# Mutating a minibinder against a recombinase catalytic domain

The target is a resolvase/invertase-type recombinase catalytic domain-containing protein from Eubacteriales.

Target sequence: MRRKGRNKKPLMTNPTRCIVILSLDEQHNEIKAEEAENRQLNRIREFTKQNNLIPVAIVRRGIMGRVVYNRYFSGAIECMRQGKAEVVVCVNMDTIYYGIADAYYRVGLIKEAGFRIFTVDEKEPMMHLYMPPKKGVFTDED

The site combines a helical face, spanning roughly Ile100 to Glu112, with a strand from His128 to Tyr130 and the neighbouring loops. The binder was a 74-residue minibinder.

Starting design: MKVKTSFRRTWIKEDGSTEKVTLIFDFYVDEDGKEHLLSLKVRDDDGKEYKAKPIYDENGKPFPYIQIEPPEEQ

The predicted pose of the binder on its target:
């Protein structure tokens, strides 16, 4: 019997500073928004301990709208450009964007600036571009 | 309200080579502020445009890639 729980490799091998982003799509009640963000933070605390990640800042959205959230998101990117962190952490992709175009935009801002994003649910969402081969490359033995 | 937006992304191909491309999203935003995709195109550095679509998981969320439609042989 192999030892349980020793098969996972941490996402980072060395202590790495991260900015945590807590957010929900829609909340109209500040108390419920805070409770939901605290649940995200609890999950992120476990995740960061397991992956050599050190939270150095936490961004809470609460019930703020998209415009204000964009300002805080841009601030997190700038913080990383200043050398204060190297990674963004959130609970899942749903907490960081308003739709598919926004998701690729925000992940792109992080990645094109030379930083990484990790989530508890997707680990490292790559959001790759893929061009499948033309028909006739696949065979039945595949 | 219909919206068209575009921005640059790095395409990492299967052989490990990279190419900067432009993603071009056409979508509408509903009264709740959510995006609804109408079309997605990818434009390469030569200016050629390809149709594309996001690959969604079983829960309807974007999976980790956009599938670019292979070009015609023209």
């Amino acid at each position: 019997m192999r030892r349980k729980g020793r098969n996972k490799k941490p996402l980072m091998t060395n202590p790495t500073r991260c900015i945590v982003i807590l957010s929900l799509d829609e909340q109209h009640n500040e108390i419920k928004a805070e409770e939901a963000e605290n649940r995200q933070l609890n999950r992120i605390r476990e995740f960061t301990k397991q992956n050599n990640l050190i939270p150095v800042a936490i961004v809470r959205r609460g019930i703020m709208g998209r415009v204000v959230y964009n300002r805080y998101f841009s601030g997190a990117i700038e913080c990383m450009r200043q050398g204060k962190a190297e990674v963004v952490v959130c609970v899942n992709m749903d907490t960081i964007y308003y739709g598919i175009a926004d998701a690729y935009y925000r992940v792109g801002l992080i990645k094109e600036a030379g930083f990484r994003i990790f989530t508890v649910d997707e680990k490292e969402p790559m959001m790759h571009l893929y061009m499948p081969p033309k028909k006739g490359v696949f065979t039945d033995e595949d | 309200m219909k919206v068209k937006t575009s921005f640059r992304r790095t395409w990492i191909k299967e052989d490990g080579s990279t190419e900067k491309v432009t993603l071009i999203f056409d979508f509408y935003v509903d009264e709740d502020g959510k995006e609804h995709l109408l079309s997605l195109k990818v434009r390469d550095d030569d200016g050629k445009e390809y149709k594309a679509k996001p690959i969604y998981d079983e829960n309807g969320k974007p999976f980790p890639y956009i599938q670019i439609e292979p070009p015609e042989e023209q």

All structures and outcomes here were computed by comparing predicted complexes, and none was measured. Each mutant was built on and compared with the incumbent, the best design up to that point. Residues numbered above 74 belong to the target, and the rest are the binder's unless stated.

## Trp11Phe + Tyr65Gln

Predicted affinity for Trp11Phe + Tyr65Gln was greatly improved. In the first strand, Trp11 had lain against Leu129 and Met131 and hydrogen-bonded to the Leu129 backbone. Phe11 instead nestled among Tyr104, Met127, His128 and Leu129. In a loop, Gln65 kept the tyrosine's His128 contact and added hydrogen bonds to Tyr130 and, through its backbone, Tyr104.

The smaller side chains may have let the binder seat better, but the whole pose shifted, so neither can take the credit alone. This mutant became the incumbent.

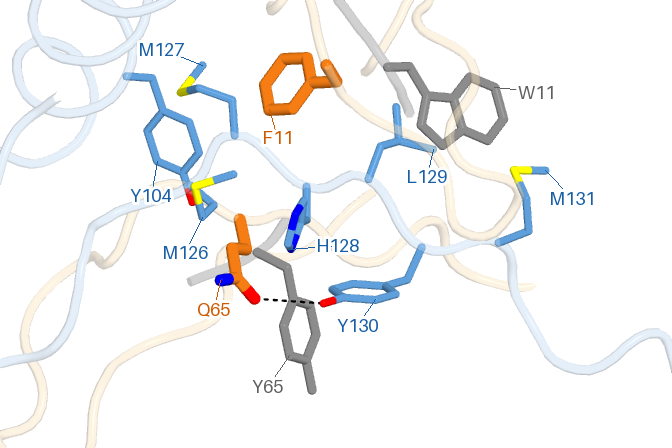
Trp11Phe + Tyr65Gln near target Tyr104 and Met127 to Tyr130, with old side chains gray, new ones orange and target residues blue. The close-ups each come from a single predicted structure, whose polar contacts are dashed; the description keeps to bonds found in a majority of the models.

## Phe7Leu + Arg8Glu + Phe11Tyr + Phe63Trp

This variant was predicted to engage the target far less strongly than the incumbent did. Phe7 had rested on Ala101, Tyr104 and Tyr105, which leucine only grazed, and Tyr11 lost the Tyr104 contact. Trp63 reached Met93 but left Lys123 and Glu124, while position 8 stayed marginal. Thinner packing around Tyr104 is a plausible cause.

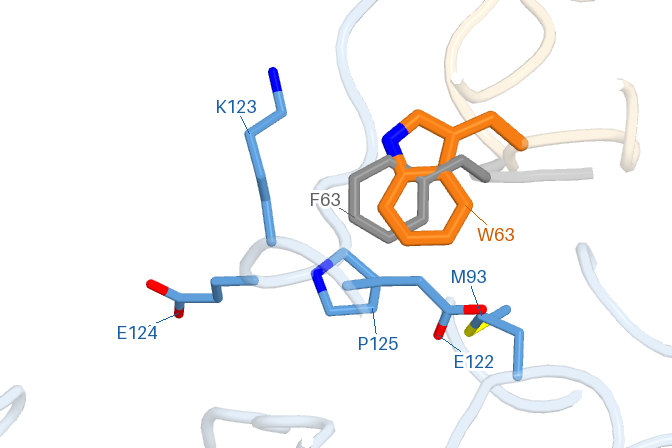
Phe63Trp beside target Met93 and Glu122 to Pro125.

## Lys13Asn + Glu35Asp + Tyr56Phe + Ile68His

The complex with these mutations was likely far looser, and no reliable pose emerged. Lys13 and Glu35 had been peripheral, Tyr56 had touched Ile100, and Ile68 had sat against Leu129, Met131 and Pro132. Polar histidine may suit that greasy patch poorly, though it was not tested alone.

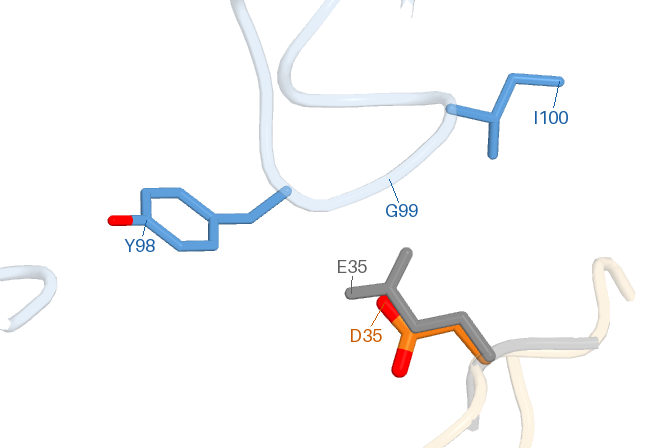
Glu35Asp overlaid on the incumbent's pose, near target Tyr98, Gly99 and Ile100.

## Phe7Ala + Asn59Gln

Consider Phe7Ala + Asn59Gln, which worsened predicted binding. Alanine gave up the ring's contacts with Ala101, Tyr104 and Tyr105. Loop residue 59 had hardly reached Glu122 to begin with, so the missing ring is the likelier explanation.

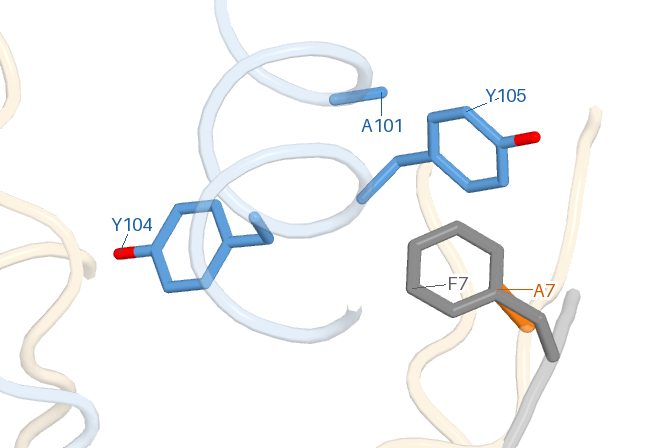
Phe7Ala opposite target Ala101, Tyr104 and Tyr105.

## Phe7Leu + Lys13Gln + Leu23Phe + Pro64Gln

Computed affinity for this set was severely compromised, and the binder could not be placed with confidence. Lys13 had contributed little, but Phe7, Leu23 and Pro64 had all touched Tyr104, with the proline also meeting Val107, Pro125 and Met127. Reshaping several neighbours of one tyrosine may have spoiled the fit.

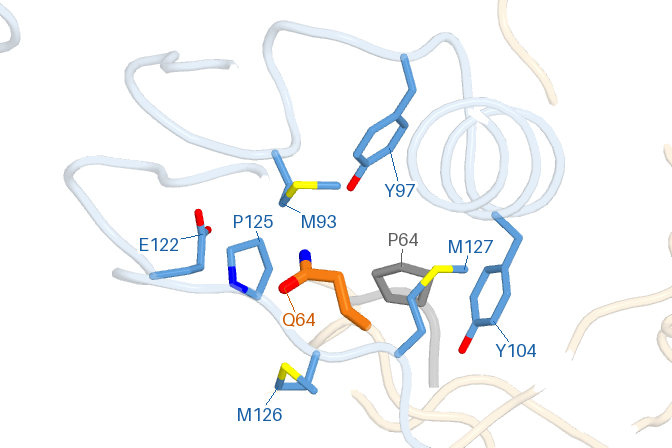
Pro64Gln near target Tyr104, Pro125 and Met127.

## Phe7Trp + Phe11Trp + Lys13Asn + Ile66Val

In the model, this variant engaged the target much more weakly, with no dependable pose. Phe7, Phe11 and Ile66 had all bordered Tyr104, so larger rings and a shorter valine may have fitted badly together. Trp11 had been accommodated in the starting design, so it need not be the culprit.

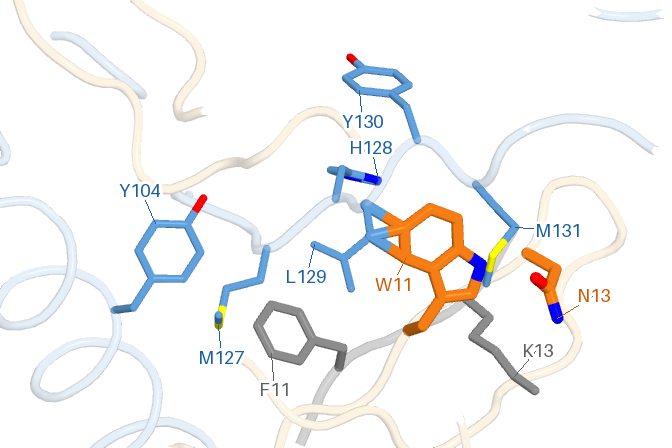
Phe11Trp + Lys13Asn with target Tyr104 and Met127 to Met131.

## Ile55Val + Gln67Gly + Pro70Arg

The modelled complex bearing these mutations was looser than the incumbent's. Val55 lost hold of Tyr130. Gly67 barely reached that residue and dropped the glutamine's hydrogen bonds to the Tyr130 and Met131 backbone. Arg70 met Met131 where proline had met Pro132. Uncovering Tyr130 probably hurt, and flexible glycine may also have loosened the binder's fifth strand.

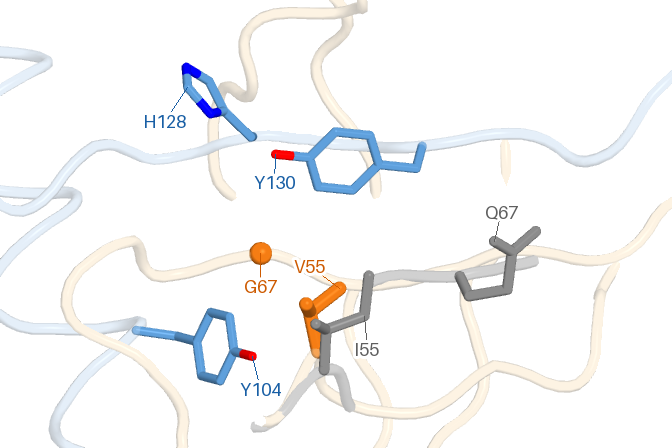
Gln67Gly + Ile55Val near target His128 and Tyr130, with the old binder overlaid on the new pose.

## Arg9Ser + Phe11Asn + Glu69Asn

Take Arg9Ser + Phe11Asn + Glu69Asn, which sharply worsened predicted binding and left the pose uncertain. Arg9 had stretched across Tyr105, Gly108, Leu109 and Met127 and formed a salt bridge with Glu112. Serine has neither that reach nor that charge, and asparagine is a poor substitute for Phe11's ring. Either loss could have mattered more than the change at peripheral Glu69.

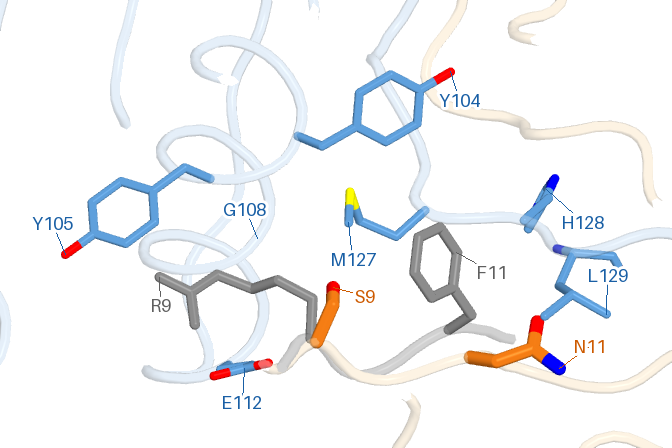
Arg9Ser + Phe11Asn overlaid on the incumbent's pose, near target Tyr104, Tyr105, Glu112 and Met127.

## Ile12Glu + Phe63Leu

Predicted affinity for Ile12Glu + Phe63Leu was essentially unaltered. Glu12 kept the backbone hydrogen bonds to Met127 and Leu129 and the His128 contact, as fits a position working mainly through its main chain. Leu63 gave up the phenylalanine's packing along Glu122 to Pro125 at little apparent cost. The incumbent stayed.

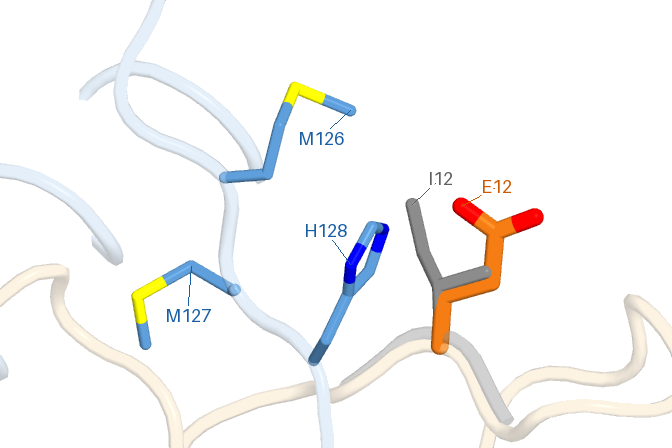
Ile12Glu alongside target Met126, Met127 and His128.

## Phe7Arg + Val21Thr + Leu23Met + Lys61Glu

This variant was expected to engage the target far less strongly, and its placement was unresolved. Arg7 put a charge where a ring had covered the helix, and Glu61 reversed the charge that had paired with Asp94. Both look unfavorable, but they cannot be separated from the milder second-strand changes at Val21, near Leu129, and Leu23, against Tyr104.

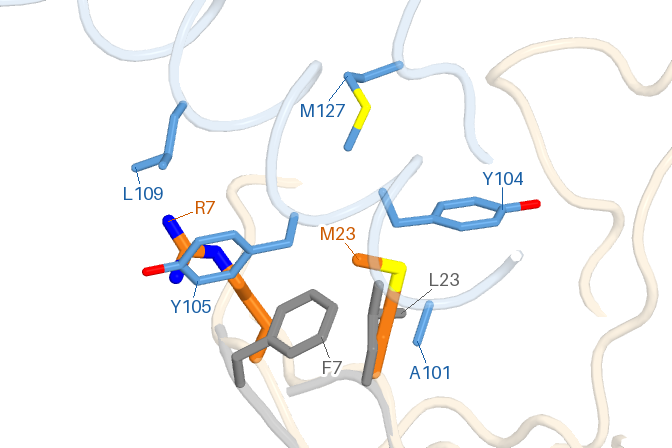
Phe7Arg + Leu23Met overlaid on the incumbent's pose, near target Ala101, Tyr104 and Tyr105.

## Lys20Arg + Lys61Arg + Phe63Leu

The complex with these mutations was likely tighter than the incumbent's. Lys20 had only brushed Glu112, whereas Arg20 formed a salt bridge with it. Lys61 had paired with Asp94 alone, while Arg61 also bridged to Asp121 and Glu122 and lay against Asn92 and Met93. Leu63 traded side-chain packing for a backbone hydrogen bond with Met126.

Arginine's long reach and broad charged group suit clustered carboxylates. Since Phe63Leu had appeared in a neutral mutant, the arginines are the likelier contributors. All three mutations were carried forward.

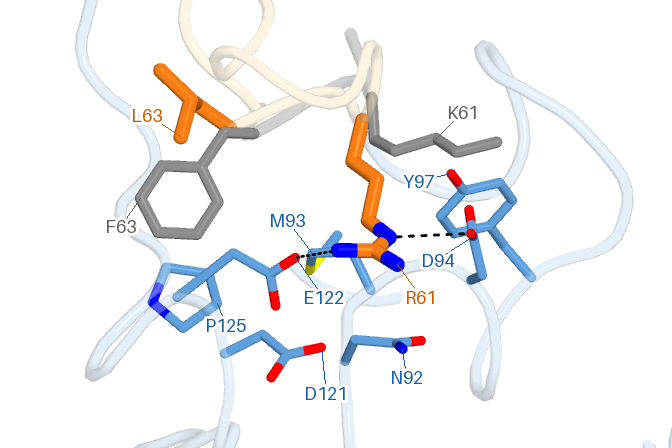
Lys61Arg + Phe63Leu beside target Asp94, Asp121, Glu122 and Pro125.

## Arg61Asp + Gln65Ile + Ile66Gln

Consider this trio, which made predicted binding much worse and gave no trustworthy pose. Asp61 brought a negative charge to the acidic cluster. Ile65 could not offer a side-chain hydrogen bond to Tyr130, and polar Gln66 replaced a hydrophobic contact with Tyr104 and Leu129. Repulsion and poorer packing are both plausible.

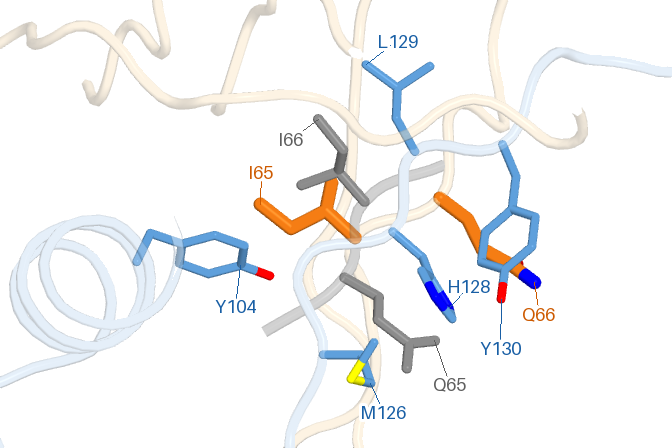
Gln65Ile + Ile66Gln overlaid on the incumbent's pose, near target Tyr104 and His128 to Tyr130.

## Phe11Ala + Glu35Leu

Modelled affinity for Phe11Ala + Glu35Leu was badly compromised, with no convincing docked arrangement. Glu35 had merely skimmed Tyr98 to Ile100, so suspicion falls on removing the ring from between Tyr104 and the target's strand.

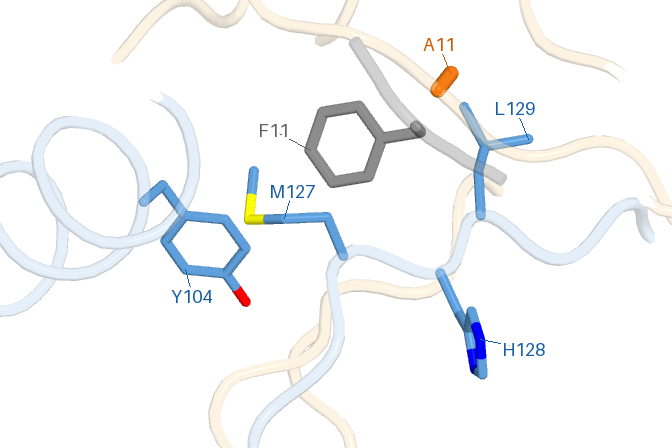
Phe11Ala overlaid on the incumbent's pose, with target Tyr104, Met127, His128 and Leu129.

## Leu63Glu + Gln65Ala + Gln67Arg

This variant was predicted to engage the target about as strongly as the incumbent, and was not kept. Glu63 retained the backbone bond with Met126, and Ala65 the one to Tyr104. Positions 65 and 67 lost their other hydrogen bonds but still touched Tyr130. Those glutamine bonds therefore seem dispensable when main-chain bonding and packing survive.

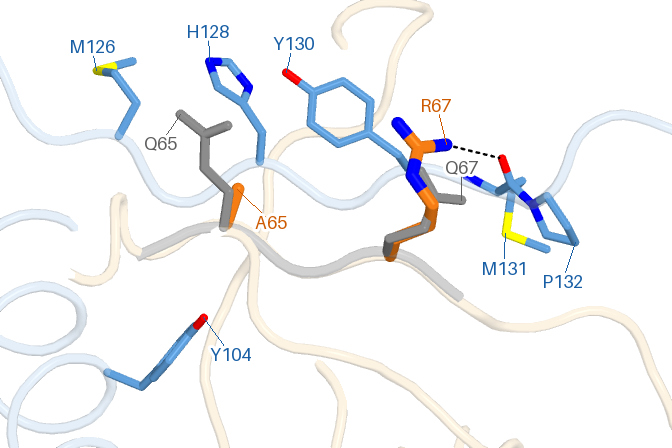
Gln65Ala + Gln67Arg near target Tyr104, His128 and Tyr130.

## Arg61Met + Pro64Gln + Gln67Asn

With these mutations, the complex was likely much looser. Met61 still touched Asp94 but could form no salt bridges, and Asn67 all but withdrew from Tyr130. Gln64 kept the proline's contacts and even gained a backbone bond with His128. Losing the positive charge is a reasonable explanation, though losing proline's rigidity may have contributed.

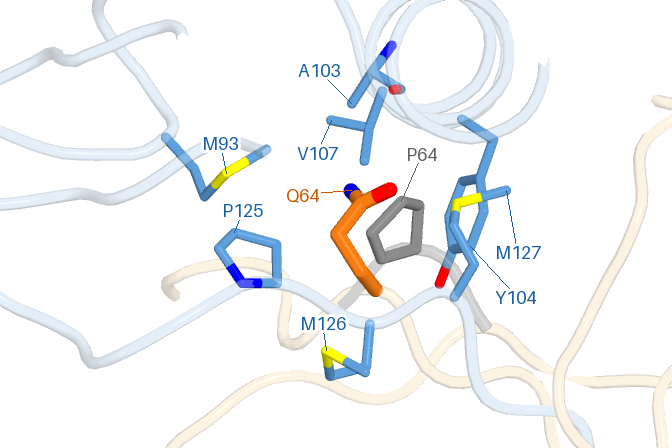
Pro64Gln among target Met93, Tyr104, Val107, Pro125 and Met127.

## Gln65Phe + Ile66His + Gln67Leu

These mutations greatly worsened computed binding. Phe65 took over Ile66's packing against Tyr104 and Leu129 and its backbone bonds with His128 and Tyr130. His66 was left touching Tyr130, and Leu67 assumed a role like Ile68's. The strand seems to have slipped by one residue, which may explain why Tyr56 and Pro62 lost helix contacts.

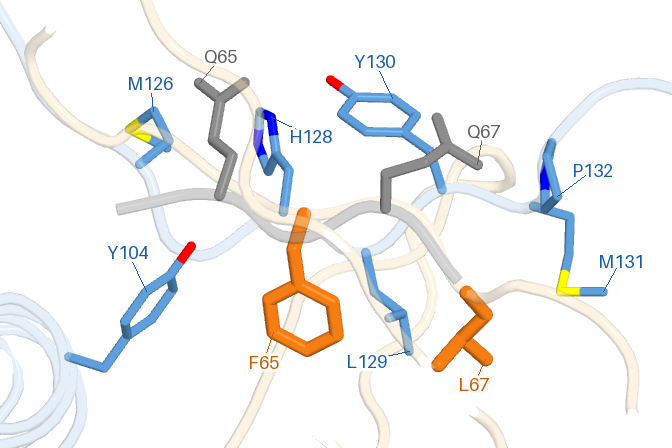
Gln65Phe + Gln67Leu along target Tyr104 and His128 to Pro132.

## Thr10His + Phe25Leu + Phe27Ile

Predicted affinity for this combination was compromised. His10 preserved the threonine's bonds to Glu112, and Leu25 still met Ala101 and Tyr104. However, Ile27 lost Ile100 and scarcely reached Ala101, and Arg20's salt bridge disappeared. A new bridge from Glu35 to target Arg66 did not compensate. The second strand's rings may cover the helix better than smaller side chains.

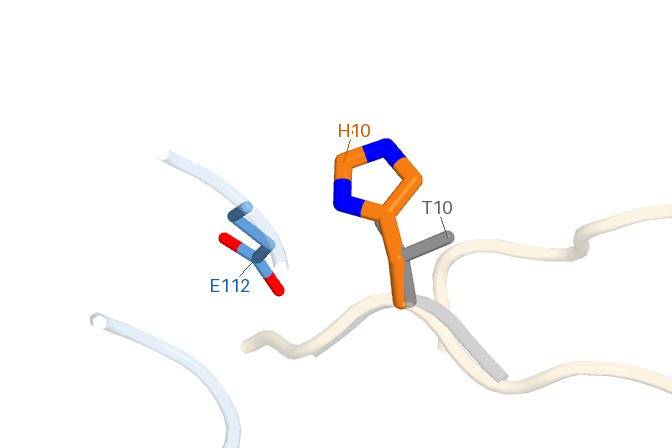
Thr10His next to target Glu112.

## Ser17Thr + Asp57Ser + Ile68Val + Glu69Arg

This variant was predicted to engage the target more strongly than the incumbent did. Asp57 had sat near the like-charged Glu122, so neutral serine probably relieved some repulsion. Val68 lost the Leu129 contact but kept Met131, Pro132 and the backbone bond with Tyr130. Position 17 stayed off the interface and 69 at its fringe, so contacts say little about their roles. All four mutations were kept.

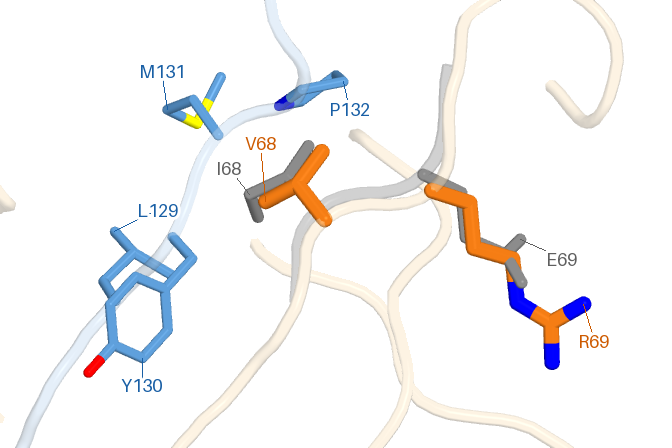
Ile68Val + Glu69Arg beside target Leu129 to Pro132.

## What this target wants from a binder

That last mutant was the best overall, with a confidently modelled interface and far better predicted binding than the start. It carried Trp11Phe + Ser17Thr + Lys20Arg + Asp57Ser + Lys61Arg + Phe63Leu + Tyr65Gln + Ile68Val + Glu69Arg.

Final design: MKVKTSFRRTFIKEDGTTERVTLIFDFYVDEDGKEHLLSLKVRDDDGKEYKAKPIYSENGRPLPQIQVRPPEEQ

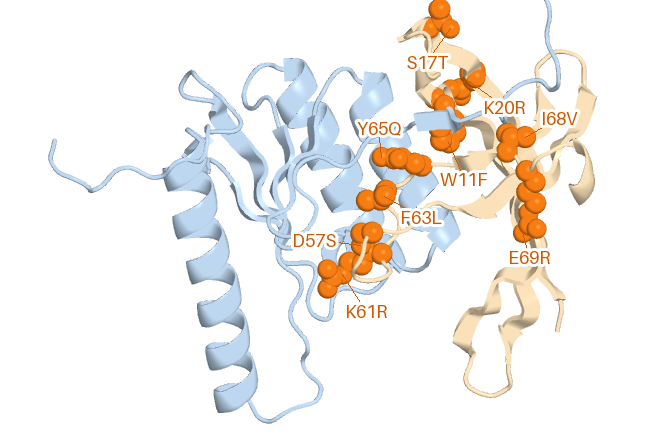
The final complex, with the target pale blue, the binder pale orange and side chains that differ from the start as orange spheres.

Because mutations always came in groups, individual preferences remain inferences. The predictions favor hydrophobic cover around target Ile100, Ala101 and Tyr104, supplied by phenylalanines at binder positions 7, 11, 25 and 27, along with Leu23, Pro64 and Ile66. They also favor backbone pairing with target Met126 to Tyr130 through positions 12, 63, 66 and 68. Side chains at 12 and 63 could vary, as could 65 and 67 within limits, while 68 suited valine or isoleucine.

Around that core, the predictions favor positive charge facing the target's acids: Arg9 and Arg20 at Glu112, and Arg61 among Asp94, Asp121 and Glu122. They argue against acidic residues at 57 or 61, small or polar replacements for Phe7 and Phe11, polar residues at 66, and changes that uncover Tyr130 or shift the strand's register.